Antibody Recognition of a Tryptophan-Bearing Site on a Wilnyevirus Phage Protein

A loop tryptophan, set between a serine and an aspartate, was the most distinctive residue of the site studied on this Wilnyevirus phage protein. Nearby lay a tyrosine, an arginine and an acidic helical stretch. The binder was an antibody Fv, numbered sequentially along each chain. All structures and outcomes came from a prediction model and may not reflect real binding.

Target sequence: MYTVEDVERAITAKYSAYSSEFYDCMEGRPNREYYLPALDEFAEFVKSYQPEDSGEQWILFKVGGQYFRKYGYYNSWDSPEWDGRLVEVIPREVTVIKYIDKD

Starting design: VH: EVQLVESGGGVVQPGGSLRLSCVASGFALIVYDMNWVRQAPGKGLEWVAFVSGFDDDKYYAESVRGRFTISRDDSKNTVFLQMDSLRPEDTAIYYCAKDRKRTFFRKRGGVLAHWGQGTLVTVSS VL: QSALTQPASVSGSPGQSITISCTGTTSDVGIFNYASWYQQHPGKAPKAIIFDVKKRRSGISNRFSGSKFGNTASLTISGLQAEDEADYYCAAQTENYHYLFGGGTKVTVL

Modelled complex:
């Protein structure tokens, strides 16, 4: 239904001074409602990842029936940056092979 | 770029009041803990007050408790320090300082990552 | 409010190493796990240089290093240079969100 560009535009329209506010708020207050007027949709926190020291971080959220992941750079010194790409993702089950002791 | 700009300093007589403001830019203030730290002329750093970004909890140094009130207006990206019943020993440069954002692993900022330039408060007769 | 204890001054010649101690008077998780160090040149705002005991802020020379032992945090400046002449403060945030600062150490480069 929505493209990545639709979602980015909706976020920027509501958080026009600092679009990073959307991602910071969602990560820090995941149980709050995040209404996007341009889409007439609520964004819902799903999951996030931050490395222990520094490196790539991401936040996963749902808009309508679709899932999106925003990337950024986590710096344990300073505020996280949400300067990476926004991508649409889908839930998918995967099989993993593990090697265990024969006995 | 993170910037913090303090204002509202000035000269006031003992017993007077001042209200300091700290305008943040380069980040949204919401979900960040904020602090005031002061430095008397020729002296060291003294922490003054803290306001939480999560639950609006506030903490104060004993020397100012009951006289100073920290507050925040996240819609204006601004932190305030209301200073009442001012004393000569409150004379200092007052700095606004941003804590590092809390994370899942660390429930406190633990470092004052960014500081403003300070605003001078002088309390004298 | 508890203060952290620092020497009032430390001096060294260019190229030498100096160490500034910071000792708590009470046990505090912040002192031992989240100690931070601030550099302040005359007329300037403080700038954090070391956090989480030994991590350097991006852009801070590797001549600056931090460590801790028991109730004492230490800042070491190796290869001392003229621009290192400044006041240095240690700090720790307590579990009730107070920041405890050391009294400051003036570093003089001879």
């Amino acid at each position: 239904m929505y493209t990545v560009e639709d979602v980015e535009r909706a976020i920027t329209a509501k958080y026009s001074a600092y679009s990073s506010e959307f991602y910071d708020c969602m990560e820090g207050r995941p149980n709050r409602e995040y209404y996007l007027p341009a889409l007439d949709e609520f964004a819902e926190f799903v999951k996030s990842y931050q490395p222990e020291d520094s490196g790539e971080q991401w936040i996963l959220f749902k808009v309508g029936g679709q899932y999106f992941r925003k990337y950024g750079y986590y710096n344990s010194w300073d505020s996280p940056e949400w300067d990476g790409r926004l991508v649409e993702v889908i839930p998918r089950e995967v099989t993993v092979i593990k090697y265990i002791d024969k006995d | 770029e993170v910037q913090l700009v303090e204002s509202g300093g000035g000269v006031v007589q003992p017993g007077g009041s001042l209200r300091l403001s700290c305008v943040a830019s380069g980040f949204a203030l919401i979900v960040y803990d904020m602090n005031w730290v002061r430095q008397a002329p020729g002296k060291g750093l003294e922490w003054v007050a803290f306001v939480s970004g999560f639950d609006d909890d506030k903490y104060y140094a004993e020397s100012v408790r009951g006289r100073f009130t920290i507050s925040r207006d996240d819609s204006k990206n601004t932190v305030f320090l209301q200073m009442d019943s001012l004393r000569p020993e409150d004379t200092a440069i007052y700095y606004c300082a941003k804590d590092r954002k809390r994370t899942f692993f660390r429930k406190r900022g633990g470092v004052l990552a960014h500081w403003g330039q300070g605003t001078l408060v002088t309390v004298s007769s | 409010q508890s203060a952290l204890t620092q020497p009032a001054s430390v001096s060294g010649s260019p190229g030498q190493s100096i160490t500034i101690s910071c000792t708590g008077t009470t046990s505090d998780v912040g002192i031992f796990n989240y100690a931070s160090w601030y550099q302040q040149h005359p007329g300037k705002a403080p700038k954090a240089i070391i956090f989480d005991v030994k991590k350097r802020r991006s852009g801070i020379s590797n001549r600056f290093s931090g460590s801790k032992f028991g109730n004492t945090a230490s800042l070491t400046i190796s290869g001392l240079q003229a621009e290192d002449e400044a006041d240095y403060y240690c700090a720790a945030q307590t579990e009730n969100y107070h920041y405890l600062f050391g009294g400051g150490t003036k570093v003089t480069v001879l």

Each mutant was built on, and compared with, the best design so far, termed the incumbent.

1. Heavy Y32T, K98T and R100T were examined with light F51V. Predicted binding was greatly diminished. Heavy Y32 and K98 had hydrogen-bonded to target S79, while heavy R100 and light F51 had engaged target S76 and W77. The shorter replacements plausibly left this loop unsupported, but the mutant could not be placed reliably and was discarded.

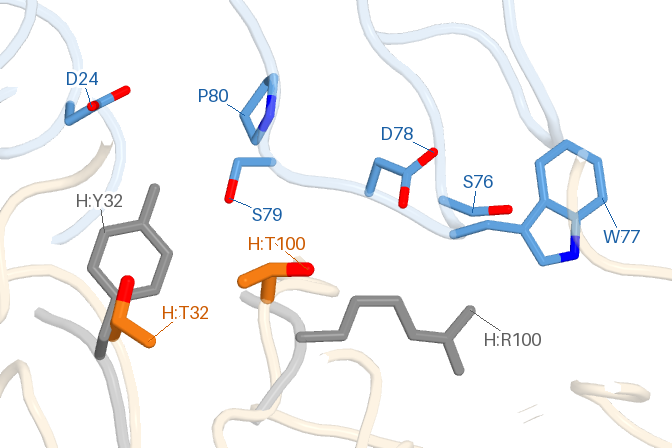
Heavy R100T and Y32T near target S76, W77 and S79, with old side chains gray, new ones orange and target residues blue. Dashes in these pictures mark polar contacts in a single prediction; the text follows the consensus of the predictions, so the two can differ.

2. Following light R57I, the modelled complex was more stable. Both side chains, in CDR-L2, lay against target W77, so a compact hydrocarbon may have suited the indole ring better than a long, charged chain. Elsewhere, heavy F54 gained contact with target C25 and R29, and heavy D55 formed a salt bridge with R29. This mutant became the incumbent.

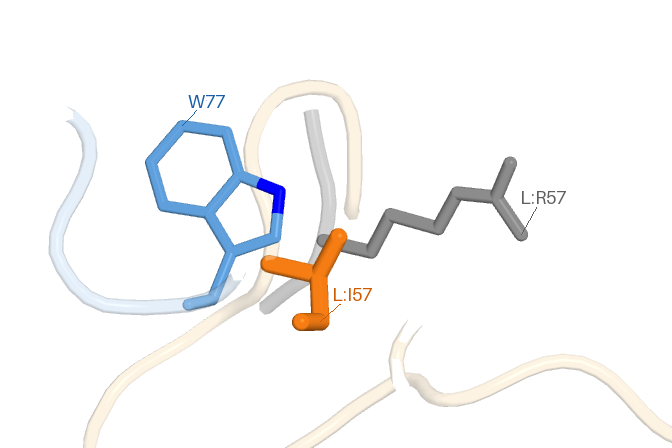
Light R57I beside target W77.

3. The mutant combining heavy D55E and F104I with light I57V was predicted to gain affinity. Light V57 stayed against target W77, and heavy I104 only grazed target Q50. Heavy E55 gave up the salt bridge to target R29, which passed to heavy D56, while heavy V111 joined the packing around W77. No single mutation could be credited, and all three were carried forward.

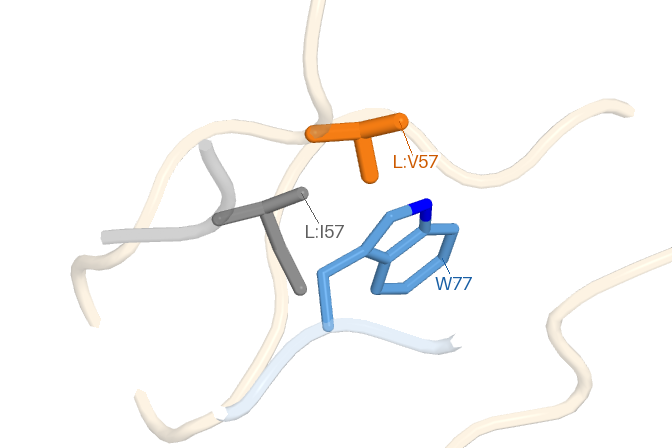
Light I57V beside target W77.

4. Heavy G26T, F54R and R100P together sharply weakened predicted binding. No dependable pose emerged. Heavy G26 had bonded through its backbone to target Y18, and heavy R100 to the backbone of target S76, a bond that proline cannot donate. Heavy F54 had rested on target C25 and R29, where an arginine might be repelled. The incumbent stood.

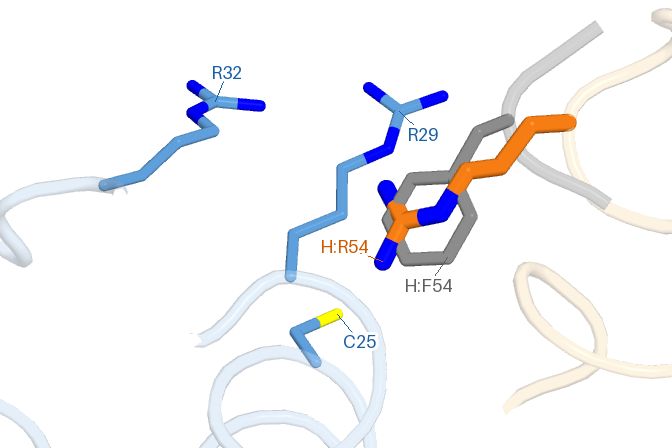
Heavy F54R near target C25, R29 and R32.

5. Following heavy V31H, D56W and H114Y, the computed complex was much less stable. Heavy V31 had fitted against target D24 and C25, heavy D56 had paired with target R29, and heavy H114 had brushed target D78. Added bulk and the lost charge were possible causes, although the pose was too uncertain to tell. None of the mutations was kept.

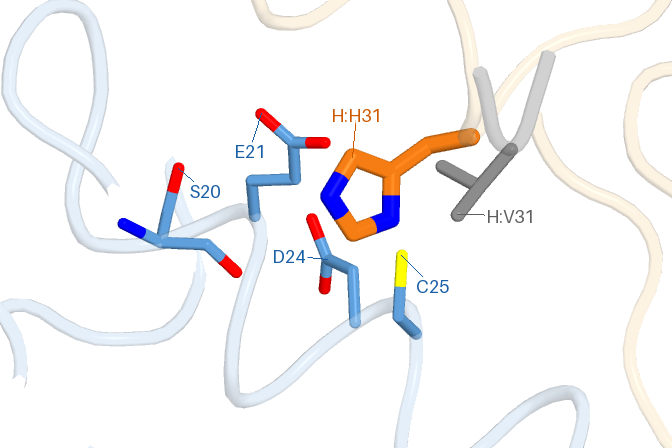
Heavy V31H near target E21, D24 and C25, with the mutant laid onto the incumbent's pose.

6. The mutant carrying heavy F105Y, K107P and V111L with light V57A was expected to gain affinity. Heavy F105 had packed against target Q50 and E52; the tyrosine, with its added hydroxyl, hydrogen-bonded to the Q50 backbone and lay along P51 and E52. Heavy position 107 remained out of steady contact, while heavy R106 gained a hydrogen bond to target Y74. Heavy L111 and light A57 both stayed on target W77, now joined by light A48 and S58, suggesting a better-fitting enclosure. The four mutations were adopted together.

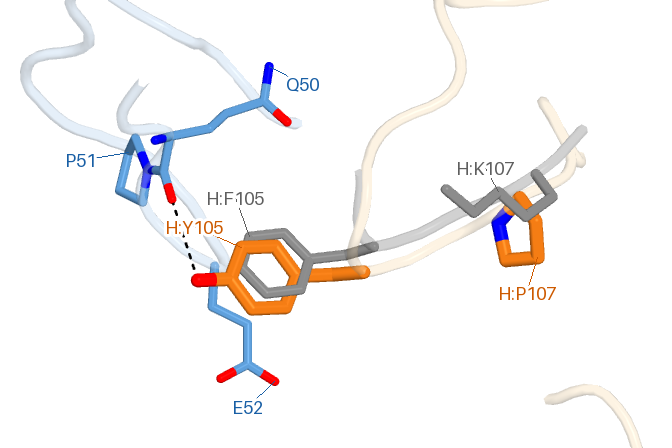
Heavy F105Y and K107P near target Q50, P51 and E52.

7. Heavy F54V, D56S and R100Y were examined with light F51L. Modelled binding was strongly diminished. The pose shifted, with heavy V54 losing target C25 and G28, heavy S56 losing target R29, and light L51 losing target S76. Heavy Y100 hydrogen-bonded to target Y74 instead of the S76 backbone. This apparently did not make up for the reduced packing, and the mutant was rejected.

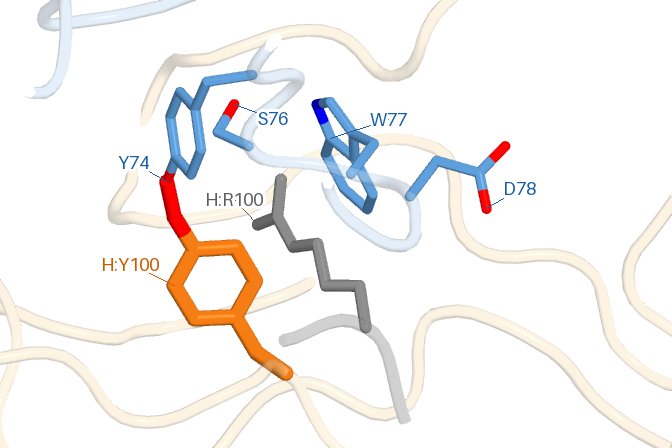
Heavy R100Y among target Y74, S76, W77 and D78.

8. Following heavy F27M, Y32K and D56W, the predicted complex was considerably less stable. Heavy M27, like the phenylalanine, only skimmed target Y18. Heavy K32 turned a marginal contact with target D24 into a salt bridge, but heavy W56 could not reproduce the aspartate's pairing with target R29. The new ion pair thus did not rescue the combination, and the incumbent remained.

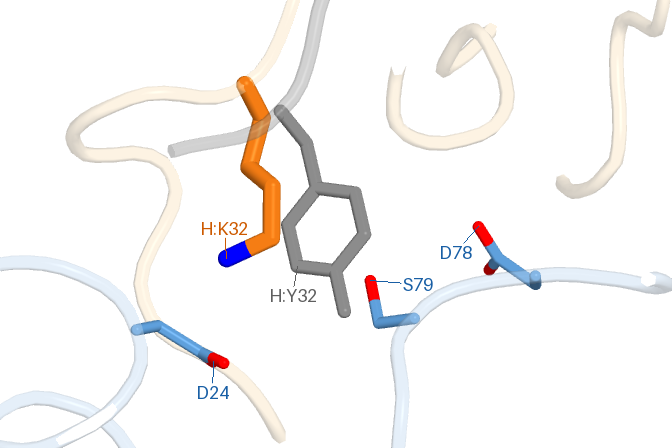
Heavy Y32K near target D24, D78 and S79.

9. The heavy F27Y, F54I and K101L mutant was predicted to lose much affinity. Heavy position 27 remained peripheral, and heavy I54 kept target C25 and R29 while exchanging G28 for R32. Heavy K101 had formed salt bridges with target D24 and E27, whereas leucine merely packed on D24 and P80. Leaving those acids without the lysine probably contributed. The mutant was set aside.

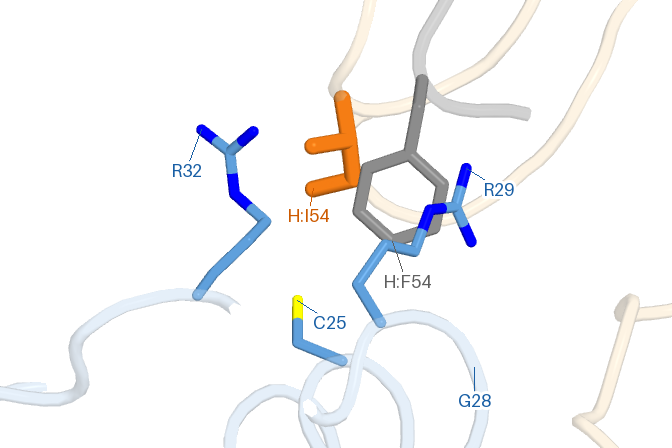
Heavy F54I among target C25, G28, R29 and R32.

10. Heavy I30T, K101L and Y105F, together with light K55W, diminished predicted binding. Heavy T30 added a hydrogen bond to target E21, but heavy F105 lost the one to the target Q50 backbone. Salt bridges gave way to plain packing, both for heavy L101 at target D24 and E27 and for light W55 at target D53. Nonpolar groups seemed poor partners for these acids, and the incumbent was retained.

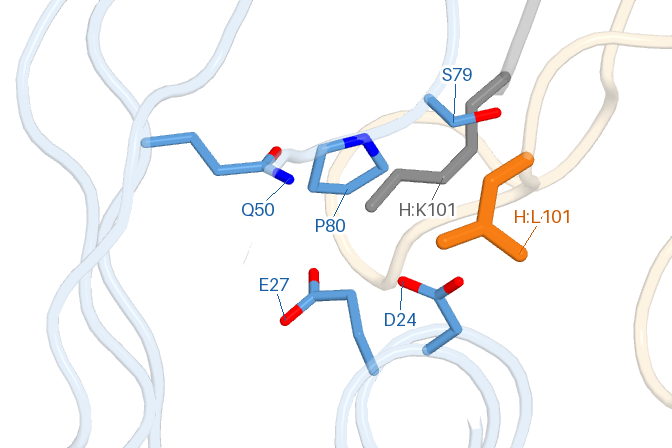
Heavy K101L near target D24, E27 and P80.

11. Following heavy F27Y alone, the modelled complex was less stable. Either ring made only glancing contact with target Y18, so the direct contacts did not explain the result. The hydroxyl may have disturbed CDR-H1, since heavy I30 and V31 both left target C25. Target R29 also switched from heavy D56 to E55. Phenylalanine was kept.

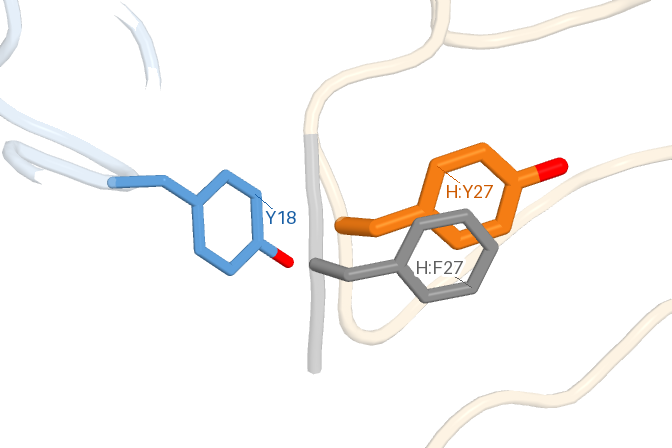
Heavy F27Y beside target Y18.

12. The heavy G26W, F27I, V31L and D56Y mutant was expected to lose substantial affinity. Heavy L31 preserved the packing on target D24 and C25, but heavy W26 and I27 had no lasting contact with target Y18, nor heavy Y56 with target R29. Heavy I30 also left target E21 and C25, suggesting that CDR-H1 had become poorly seated. The incumbent was unchanged.

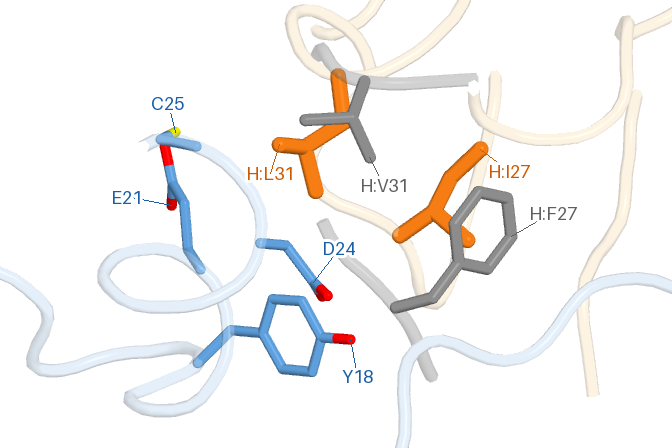
Heavy V31L and F27I near target Y18, E21, D24 and C25.

13. Light F51R was examined next, and predicted binding was essentially unaffected. At this framework position, arginine preserved the packing on target S76 and W77 and added a salt bridge to target D53. However, heavy K98 lost its salt bridge to target D78, and heavy A113 and light A48 left W77. Gains and losses may have cancelled, and phenylalanine stayed.

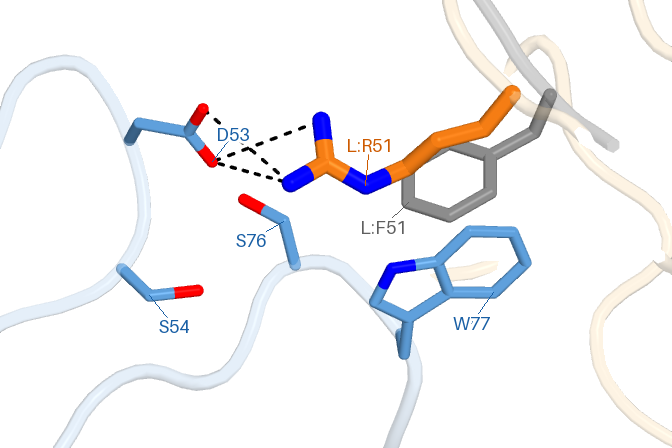
Light F51R near target D53, S76 and W77.

14. Following heavy I30T and R100N with light A57S, the computed complex was far less stable. Heavy T30 hydrogen-bonded to target E21 but lost C25. Heavy N100 still bonded to the target S76 backbone, and light S57 still met target W77. The damage may have been indirect, as heavy K101 parted from target D24 and E27, and heavy D56 from target R29. The mutations were dropped.

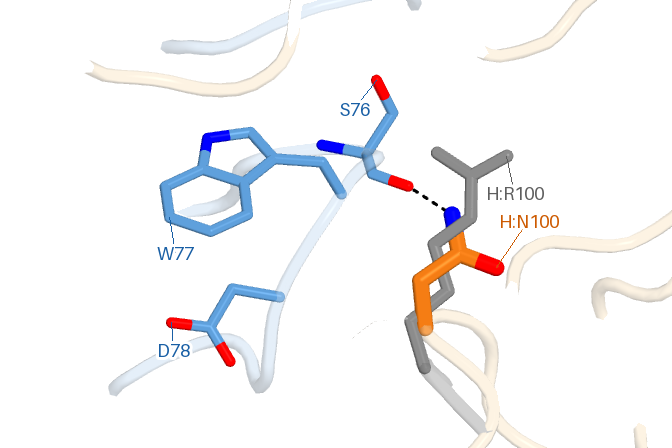
Heavy R100N near target S76, W77 and D78.

15. The heavy V31K mutant was predicted to lose a great deal of affinity. Valine had nestled against target D24 and C25, whereas lysine yielded no trustworthy pose. Despite the nearby acids, this position seemed to favor a compact, nonpolar side chain, consistent with the earlier histidine and leucine mutants. Valine was retained.

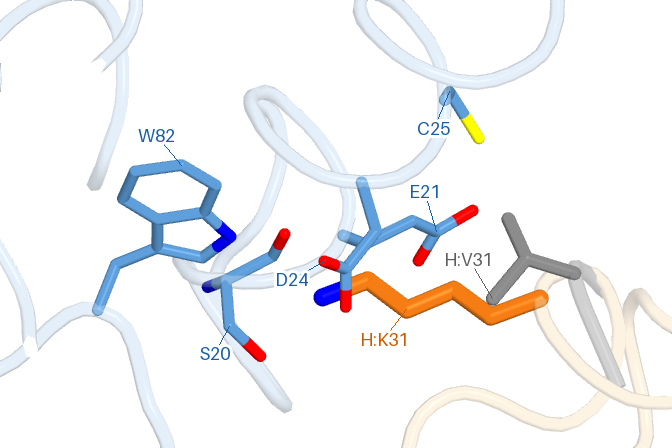
Heavy V31K near target E21, D24 and C25, with the mutant superimposed on the incumbent's pose.

16. Heavy Y32N, K101F, T103Y and A113I together markedly diminished modelled binding. Heavy N32 made only faint contact with target S79, and heavy Y103 kept the threonine's partners, target Q50 and Y74. Heavy F101 abandoned the salt bridges to target D24 and E27, touching only P80, while heavy position 113 moved from target W77 to D78. Lost charge pairing and crowding were both plausible, and the incumbent held.

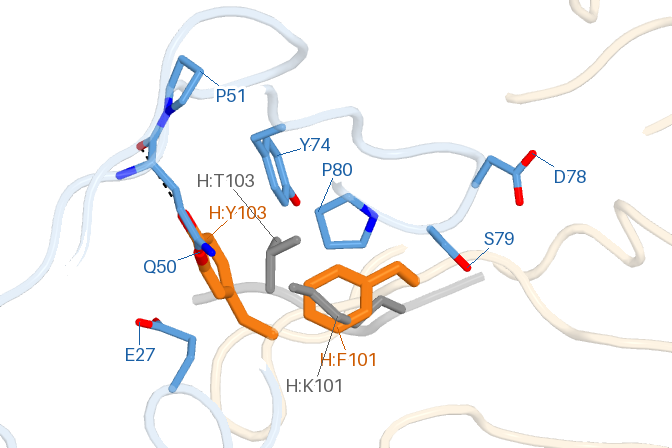
Heavy K101F and T103Y near target E27, Q50, Y74 and P80.

The best design overall was mutant 6, which carried heavy D55E, F104I, F105Y, K107P and V111L and light R57A relative to the start. Its predicted binding was far better than that of the starting design, although the interface was modelled with only moderate confidence.

Final design: VH: EVQLVESGGGVVQPGGSLRLSCVASGFALIVYDMNWVRQAPGKGLEWVAFVSGFEDDKYYAESVRGRFTISRDDSKNTVFLQMDSLRPEDTAIYYCAKDRKRTIYRPRGGLLAHWGQGTLVTVSS VL: QSALTQPASVSGSPGQSITISCTGTTSDVGIFNYASWYQQHPGKAPKAIIFDVKKRASGISNRFSGSKFGNTASLTISGLQAEDEADYYCAAQTENYHYLFGGGTKVTVL

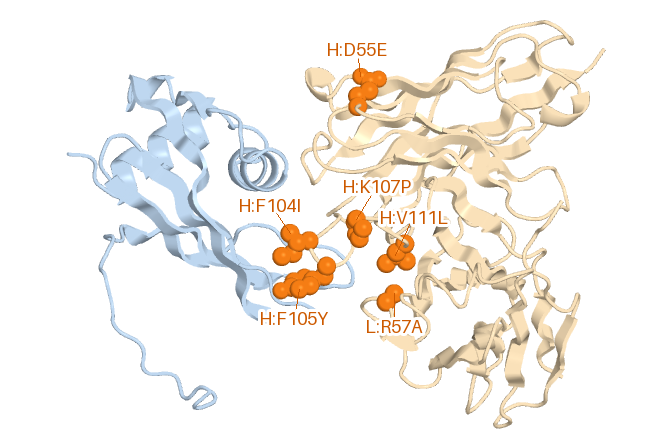
The final complex, with the target pale blue, the binder pale orange and side chains that differ from the start as orange spheres.

The predictions favored a largely nonpolar enclosure for target W77, built from heavy L111 and A113 and light A48, F51, A57 and S58. A small aliphatic residue was preferred to arginine at light 57, whereas light 51 tolerated arginine. Around target C25, they favored compact hydrophobic residues at heavy 30 and 31 and phenylalanine at heavy 54, with heavy G26 holding target Y18 through its backbone.

The polar surface appeared to call for complementary charge: heavy K101 for target D24 and E27, heavy D56 for target R29, heavy K98 for target D78 and light K55 for target D53. Heavy R100, Y105 and R106 supplied hydrogen bonds to target S76, Q50 and Y74, respectively. The predictions argued most directly against lysine at heavy 31 and tyrosine at heavy 27. Replacing heavy F54, D56, R100 or K101 was also consistently disfavored, though each was changed only alongside other mutations.